The starting design is a 70-residue minibinder for MftE, the mycofactocin biosynthesis peptidyl-dipeptidase of Mycobacteriaceae. All structures and effects described here are computed, not measured, and real binding may differ.

Target sequence: MNSAYHRRVALRSELGNSTSSQLRDTSPTILIPVGSTEQHGPHLPLDTDTRIATAVARAVTADLDGSDHDQYLLAPAIAYGASGEHEGFAGTVSIGTAALTTVLVEYGRSWKPCARRVVFVNGHGGNLEAMRSAVRLLRTEGRDAAWCPCIAE

Starting binder: MSRLEKSKKAAVEAMKEIGPQTEEQFEKILESFEMGLRVLFKEKGVEEEEFDELFDEMVEEMKKEFGLNN

Computed backbone of the complex, before any changes:
């Protein structure tokens, strides 16, 4: 019975499955995967970086080994990254460093009052400047923000 | 030692779903997994030696899945 209803645990581990009432009186760390849309050769999807970052974050939230101390929630991924790779590959899409920085800053700002900490899980090298700038600004504003590298290539 | 068994299974499933077709692709994705997982598990209080063992087990399981699919 209980194993068939692991959806309640999944609801707590993924933000999109949560309601405002479920988040009240909690102080989770929000994991936000940040990827890109770019070419990874003929077989891998354009969103491979996004999938890798999401997978890493999801694996960390999946721990159910009898501990009830998992304080992490997985947010929906940001699937478009910055243009560190204007390399002329078909299918590469960039929103630019300035726009990505703004998205990260505004998204990080939006987590009060429910989140203790926001961690951007970065799957794309072109995002590094935006990531550093956004986290620095968020920290200057007194927020507990960080980023984690998870670079596919 | 079944600590973090679900995390291991989730990572193995994710590698399968991403579907690398070459050893080079597999190794690059694996490097990204290690980099991200090491940081996040350290934040959860997992000791470096324990992570190394967990990740070695992940790699062995992922290689079985990769070999069977290619």
């Amino acid at each position: 019975m209980n194993s068939a209803y692991h959806r309640r645990v999944a609801l707590r581990s993924e933000l999109g499955n949560s309601t405002s009432s479920q988040l009240r009186d909690t102080s989770p760390t929000i994991l936000i995967p940040v990827g890109s849309t770019e070419q990874h050769g003929p077989h891998l999807p354009l969103d491979t970086d996004t999938r890798i970052a999401t997978a890493v974050a999801r694996a960390v939230t999946a721990d159910l080994d009898g501990s009830d101390h998992d304080q992490y929630l997985l947010a929906p991924a940001i699937a478009y990254g910055a243009s560190g790779e204007h390399e002329g590959f078909a299918g590469t899409v960039s929103i630019g460093t300035a726009a990505l920085t703004t998205v990260l800053v505004e998204y990080g700002r939006s987590w009060k009052p429910c989140a203790r900490r926001v961690v951007f899980v970065n799957g794309h090298g072109g995002n590094l400047e935006a990531m550093r700038s956004a986290v620095r600004l968020l920290r200057t504003e007194g927020r507990d923000a960080a980023w984690c590298p998870c670079i596919a290539e | 030692m079944s600590r973090l068994e679900k995390s291991k299974k989730a990572a193995v499933e994710a590698m399968k779903e991403i579907g690398p077709q070459t050893e080079e692709q597999f190794e690059k994705i694996l490097e990204s997994f290690e980099m991200g997982l090491r940081v996040l598990f350290k934040e959860k209080g997992v000791e470096e030696e324990e992570f190394d063992e967990l990740f070695d087990e992940m790699v062995e399981e992922m290689k079985k899945e990769f070999g069977l699919n290619n």

Two binder helices form most of the interface. The first lies along the target helix that carries Arg51, Ile52, Ala55 and Ala59. The second runs from the loop at target Leu44 past the same helix and along target residues 148 to 153. Each mutant is built on the best design so far, called the baseline, and compared with it.

## Positions 4, 7, 39 and 55

Suppose p.Leu4Lys + p.Ser7Val + p.Val39Pro + p.Phe55Trp were present. Would the predicted binding be poorer? Yes, far poorer.

Binder residue 4 stops packing on target Asp63, and residue 7 trades a hydrogen bond to the backbone of target Ala59 for packing on Asp63. Binder Pro39 still meets target Cys148, although proline tends to disrupt helices. Neither side chain at binder position 55 makes steady contact. This mutant cannot separate the four effects.

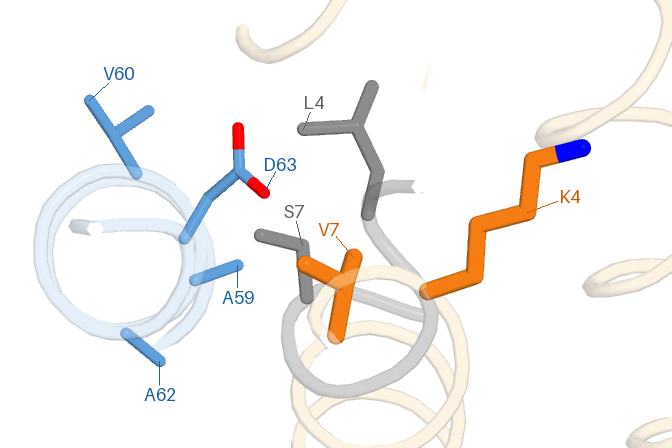
The sites of p.Ser7Val and p.Leu4Lys near target Ala59 and Asp63, with old side chains gray, new ones orange and target residues blue. Each close-up shows one of several predicted models, with close polar atoms joined by dashes; the discussion ignores those that don't recur across predictions.

## Position 7

Could p.Ser7Val alone give the binder a tighter hold on the target? No, the modelled hold is much looser.

Valine rests against target Asp63 but has no hydroxyl to replace serine's bond to the Ala59 backbone. This spot in the first helix seems to suit a small polar side chain. The substitution could by itself account for the previous result, though that does not clear the other three.

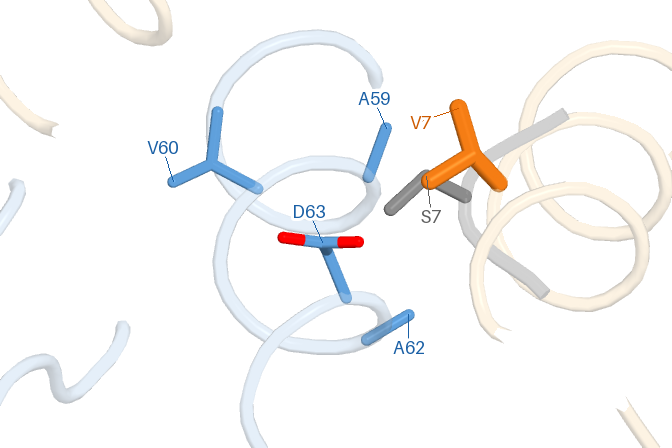
The site of p.Ser7Val beside target Ala59, Val60, Ala62 and Asp63.

## Position 43

Relative to the baseline, would p.Glu43Leu be expected to raise or lower binding? Neither; it would likely stay about level.

Near the end of the binder's second helix, the salt bridge to target Arg117 disappears, and Leu43 hydrogen-bonds through its backbone to target Tyr72. The bridge may contribute little, or the new bond may compensate. The baseline keeps glutamate.

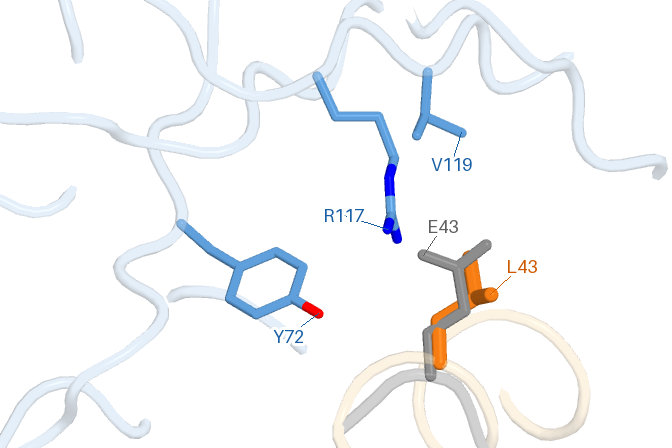
The site of p.Glu43Leu with target Tyr72, Arg117 and Val119.

## Position 36

What's the binding verdict on p.Gly36Ile? Unfavorable: much weaker binding is predicted.

Binder Gly36 brings the second helix close enough for a backbone-to-backbone hydrogen bond with target Pro149. With isoleucine, the binder cannot be placed reliably. A branched side chain probably has no room where the chains approach so closely.

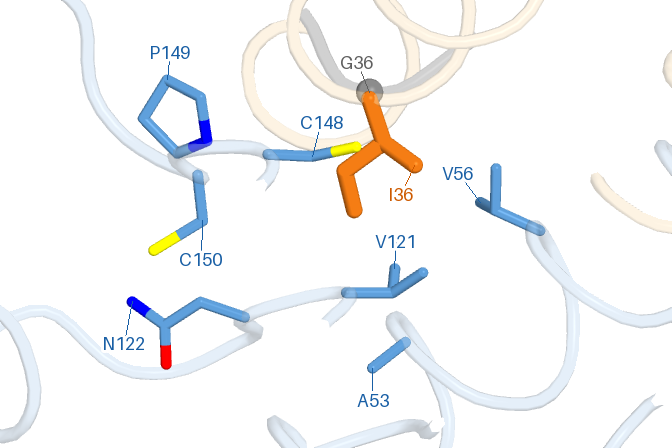
The site of p.Gly36Ile among target residues including Val56, Val121 and Pro149.

## Position 3

Suppose the binder carried p.Arg3Thr. Would it be a poorer binder? Yes, a much poorer one in the prediction.

Arg3, in the binder's opening loop, only grazes target Asp65. Threonine packs on target Val60 and hydrogen-bonds to Asp63, but the binder shifts on the target. Losing a positive charge near these aspartates may matter; the contacts alone do not explain the drop.

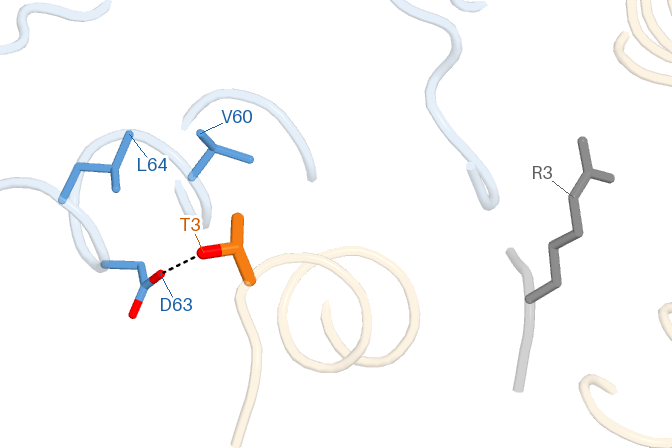
The site of p.Arg3Thr near target Val60, Asp63 and Leu64, with the old binder laid onto the new pose.

## Positions 6, 10, 24 and 25

Could p.Lys6Arg + p.Ala10Val + p.Glu24Lys + p.Gln25Glu tighten the hold? Yes, a tighter hold is predicted, and this mutant becomes the baseline.

In the first helix, Arg6 keeps target Ala62, gives up Leu64 and bonds through its backbone to Asp63. The larger Val10 reaches target Arg58 as well as Ala59. In the second helix, Glu25 retains target Leu44 and adds packing and a hydrogen bond with His43, while binder residue 24 still has no steady partner. Some contacts elsewhere come and go. A snugger fit along both helices is plausible, but no single substitution can take the credit.

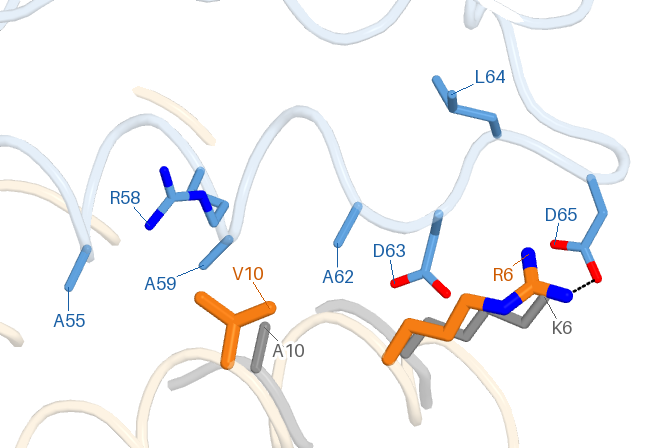
The sites of p.Lys6Arg and p.Ala10Val beside target Arg58, Ala59, Ala62 and Asp63.

## Position 17

Would p.Glu17Lys be expected to raise or lower binding against this baseline? Lower it, most likely, and by a lot.

The backbone of Glu17, in the binder's first helix, hydrogen-bonds to target Arg51. The lysine mutant has no dependable placement. Lysine offers the same backbone, so the likelier cause is charge: a positive side chain replaces a negative one beside an arginine.

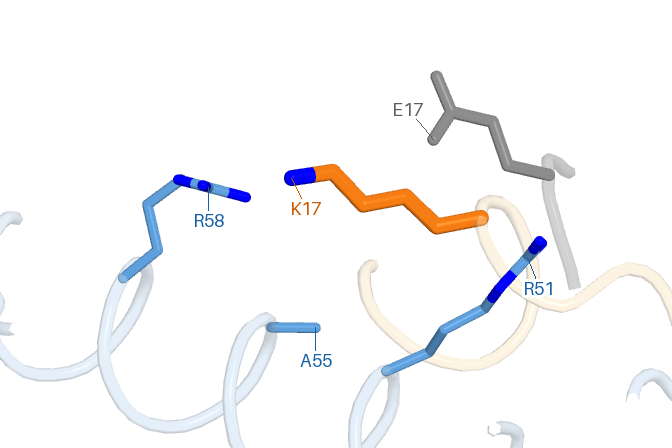
The site of p.Glu17Lys with target Arg51, Ala55 and Arg58.

## Position 25

How does p.Glu25Ala fare for binding? Unfavorably: the prediction is much weaker.

Binder Glu25 hydrogen-bonds to target His43 and packs on both His43 and Leu44. Alanine is too short for these jobs and merely brushes Leu44. The result suggests that this target loop needs a side chain with reach and a polar tip, though it does not show that glutamate beats the original glutamine.

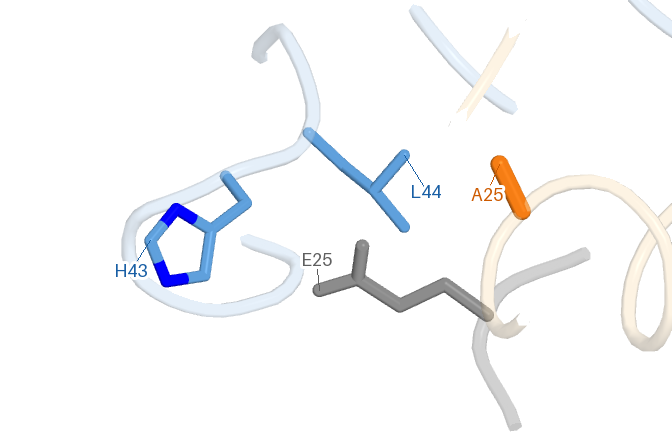
The site of p.Glu25Ala next to target His43 and Leu44.

## Position 39

Suppose p.Val39Ile were introduced. Would predicted binding suffer? No, it improves, and isoleucine joins the baseline.

In the binder's second helix, Val39 packs on target Cys148. Isoleucine keeps that contact and extends to Pro149. Its extra carbon probably covers more of this nonpolar stretch of strand without disturbing the helix.

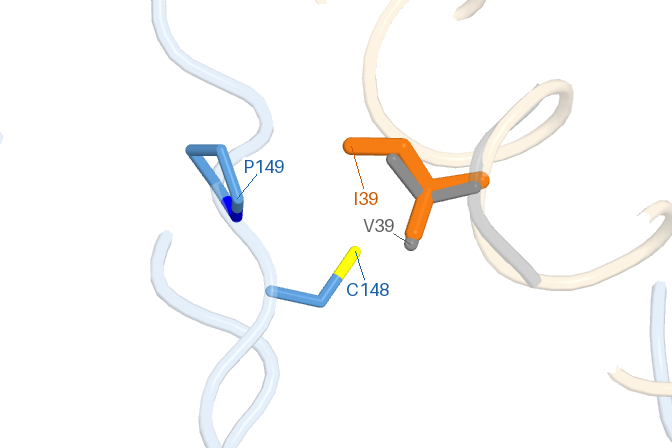
The site of p.Val39Ile against target Cys148 and Pro149.

## Position 17 with Ile39 present

Could p.Glu17Lys tighten the hold of the updated baseline? No, the computed hold is again far looser.

The binder shifts, and Lys17 finds no lasting partner in place of target Arg51. Binder Arg6 and Ser7 also lose contacts with target Asp63. A drop in both backgrounds strengthens the inference that positive charge is unwelcome here.

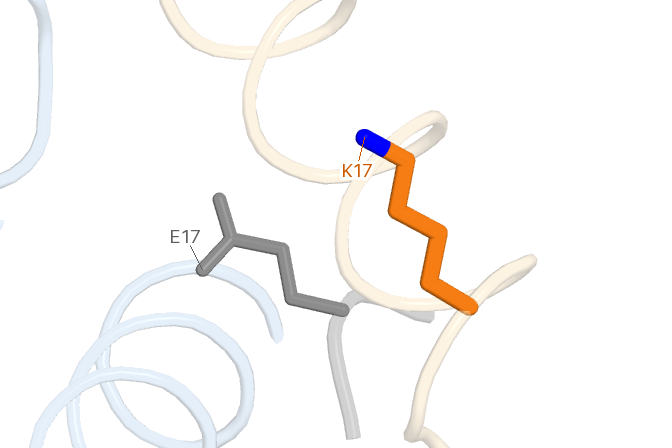
The site of p.Glu17Lys, with the old binder laid onto the new pose and no target residue near enough to draw.

## Position 18

Compared with the baseline, should p.Ile18Leu raise or lower predicted binding? Lower it, and sharply.

Ile18, in the binder's first helix, packs on target Arg51. Leucine touches Arg51, Ile52 and Ala55, but does so in a different binding pose, so these contacts are not simple additions. Both residues are equally large and hydrophobic, which suggests that the position of the branch matters.

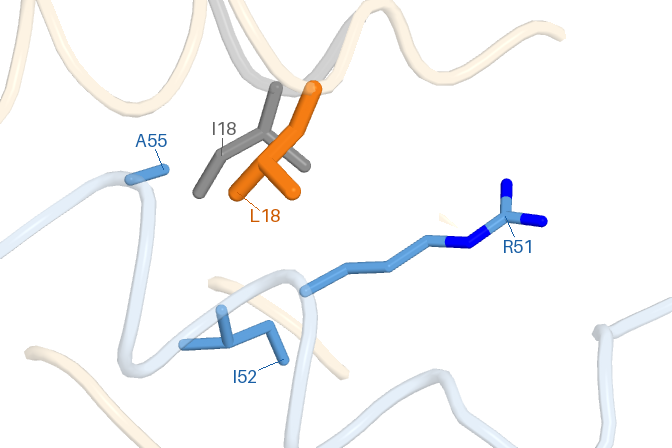
The site of p.Ile18Leu with target Arg51, Ile52 and Ala55, the old binder laid onto the new pose.

## Positions 6, 19, 25 and 35

What's the verdict on p.Arg6Tyr + p.Gly19Leu + p.Glu25His + p.Met35Ile? Unfavorable: modelled binding is far weaker.

In the baseline, Arg6 meets target Ala62 and Asp63, Glu25 holds target His43 and Leu44, and Met35 lies along target residues 149 to 151. Gly19, in a binder loop, skims His43 and Leu44. The mutant yields no trustworthy pose, so the cause cannot be traced to one site.

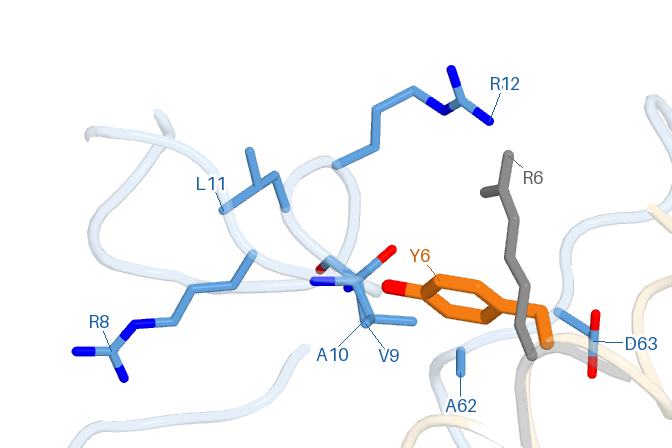
The site of p.Arg6Tyr near target Arg8, Ala62 and Asp63, with the mutant laid onto the earlier design's pose.

## Position 35

Suppose only p.Met35Ile were present. Would the binder be poorer? No, it is predicted to be about as good as before.

The shorter isoleucine keeps target Pro149 but no longer reaches Cys150 or Ile151, while binder Glu31 gains packing on target Ala152. Methionine's reach appears dispensable, and this substitution alone does not explain the previous drop. Met35 stays in the baseline.

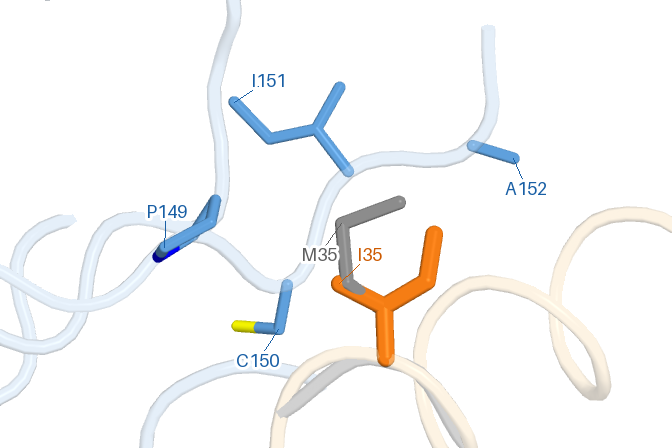
The site of p.Met35Ile along target Pro149, Cys150, Ile151 and Ala152.

## A charge at position 18

Could p.Ile18Asp give a firmer hold? No, a much looser one is expected.

Aspartate might in principle pair with target Arg51, on which isoleucine packs, yet no convincing pose emerges. Taken with the leucine result, this implies that the site depends on isoleucine's particular nonpolar shape.

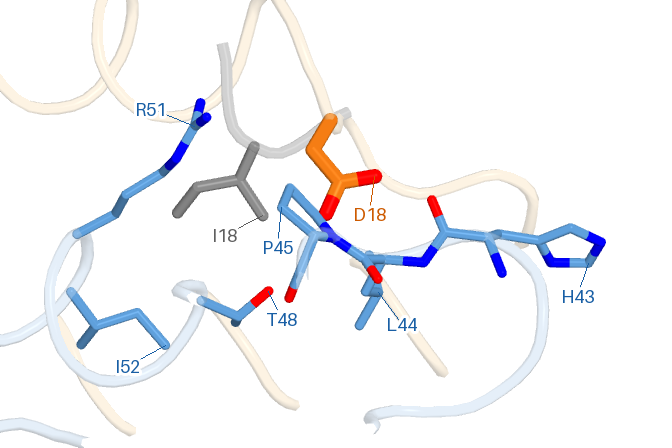
The site of p.Ile18Asp near target Leu44, Thr48, Arg51 and Ile52, with the mutant laid onto the earlier design's pose.

## Position 32

Would p.Ser32Glu be expected to raise or lower binding? Lower it, most likely, by a wide margin.

Ser32, in the binder's second helix, packs on target Ile52 and Ile151 and hydrogen-bonds to the Ala152 backbone. Glutamate keeps the packing and adds Cys150 but loses the bond, and a few binder contacts elsewhere vanish. A long, charged side chain probably fits badly between these hydrophobic neighbors.

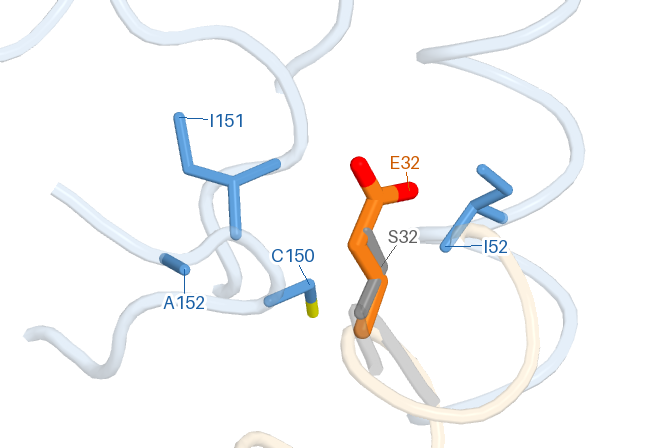
The site of p.Ser32Glu among target Ile52, Cys150, Ile151 and Ala152.

## Positions 6, 25, 39 and 40

What's the binding verdict on p.Arg6Tyr + p.Glu25Asp + p.Ile39Ser + p.Leu40Phe? Unfavorable: a large predicted loss.

Binder Phe40 adds target Leu31, Val119 and Val121 to leucine's partners, Val60 and Cys148. However, the shorter Asp25 loses target His43, and Ser39 loses target Pro149 and scarcely reaches Cys148. Tyr6 keeps target Ala62 and the backbone bond to Asp63 but stops packing on Asp63. The losses at 25 and 39 fit earlier results, although no substitution is isolated, and phenylalanine's own effect remains unknown.

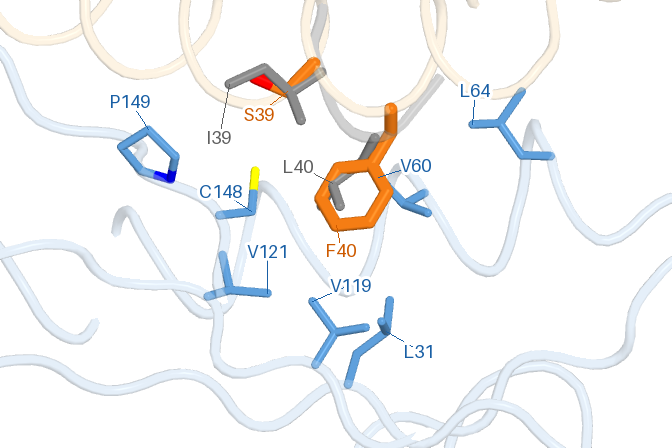
The sites of p.Leu40Phe and p.Ile39Ser with target Leu31, Val60, Val119, Val121, Cys148 and Pro149.

## What the predictions favor

The best design carries p.Lys6Arg + p.Ala10Val + p.Glu24Lys + p.Gln25Glu + p.Val39Ile. Its interface is modelled with confidence, and it is predicted to bind better than the start.

Final binder: MSRLERSKKVAVEAMKEIGPQTEKEFEKILESFEMGLRILFKEKGVEEEEFDELFDEMVEEMKKEFGLNN

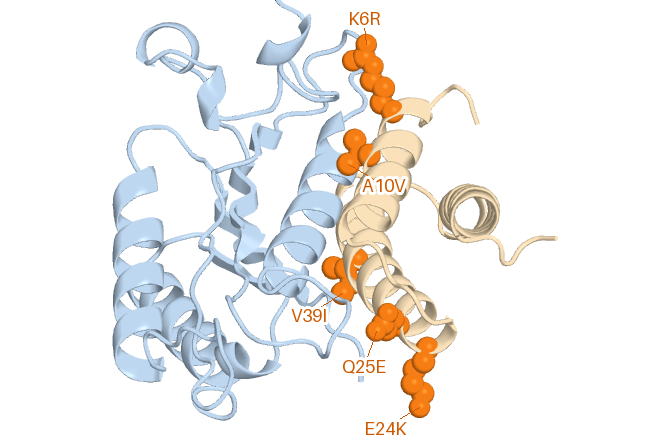
The whole final complex, with the target pale blue, the binder pale orange and side chains that differ from the start as orange spheres.

The predictions favor small residues where the binder meets target backbone: Ser7 at Ala59, Ser32 at Ala152 and Gly36 near Pro149. They favor isoleucine at binder position 18 against target Arg51, and at 39 against Cys148 and Pro149. Binder Ile29, Phe33, Leu37, Leu40 and Phe41 supply further hydrophobic packing on target Ile52, Val56 and Val60, though none is tested alone.

Among the binder's charged residues, the predictions support keeping Arg3, Glu17 near target Arg51, and Glu25 reaching target His43. Arg6 and Val10 are supported only as part of a group, while positions 35 and 43 each tolerate the hydrophobic replacement tried. The changes to avoid are added bulk at 7, 32 or 36, positive charge at 17, leucine or aspartate at 18, and trimming 25 to alanine. Extra contacts are a poor guide when they come with a lost hydrogen bond or a displaced binder.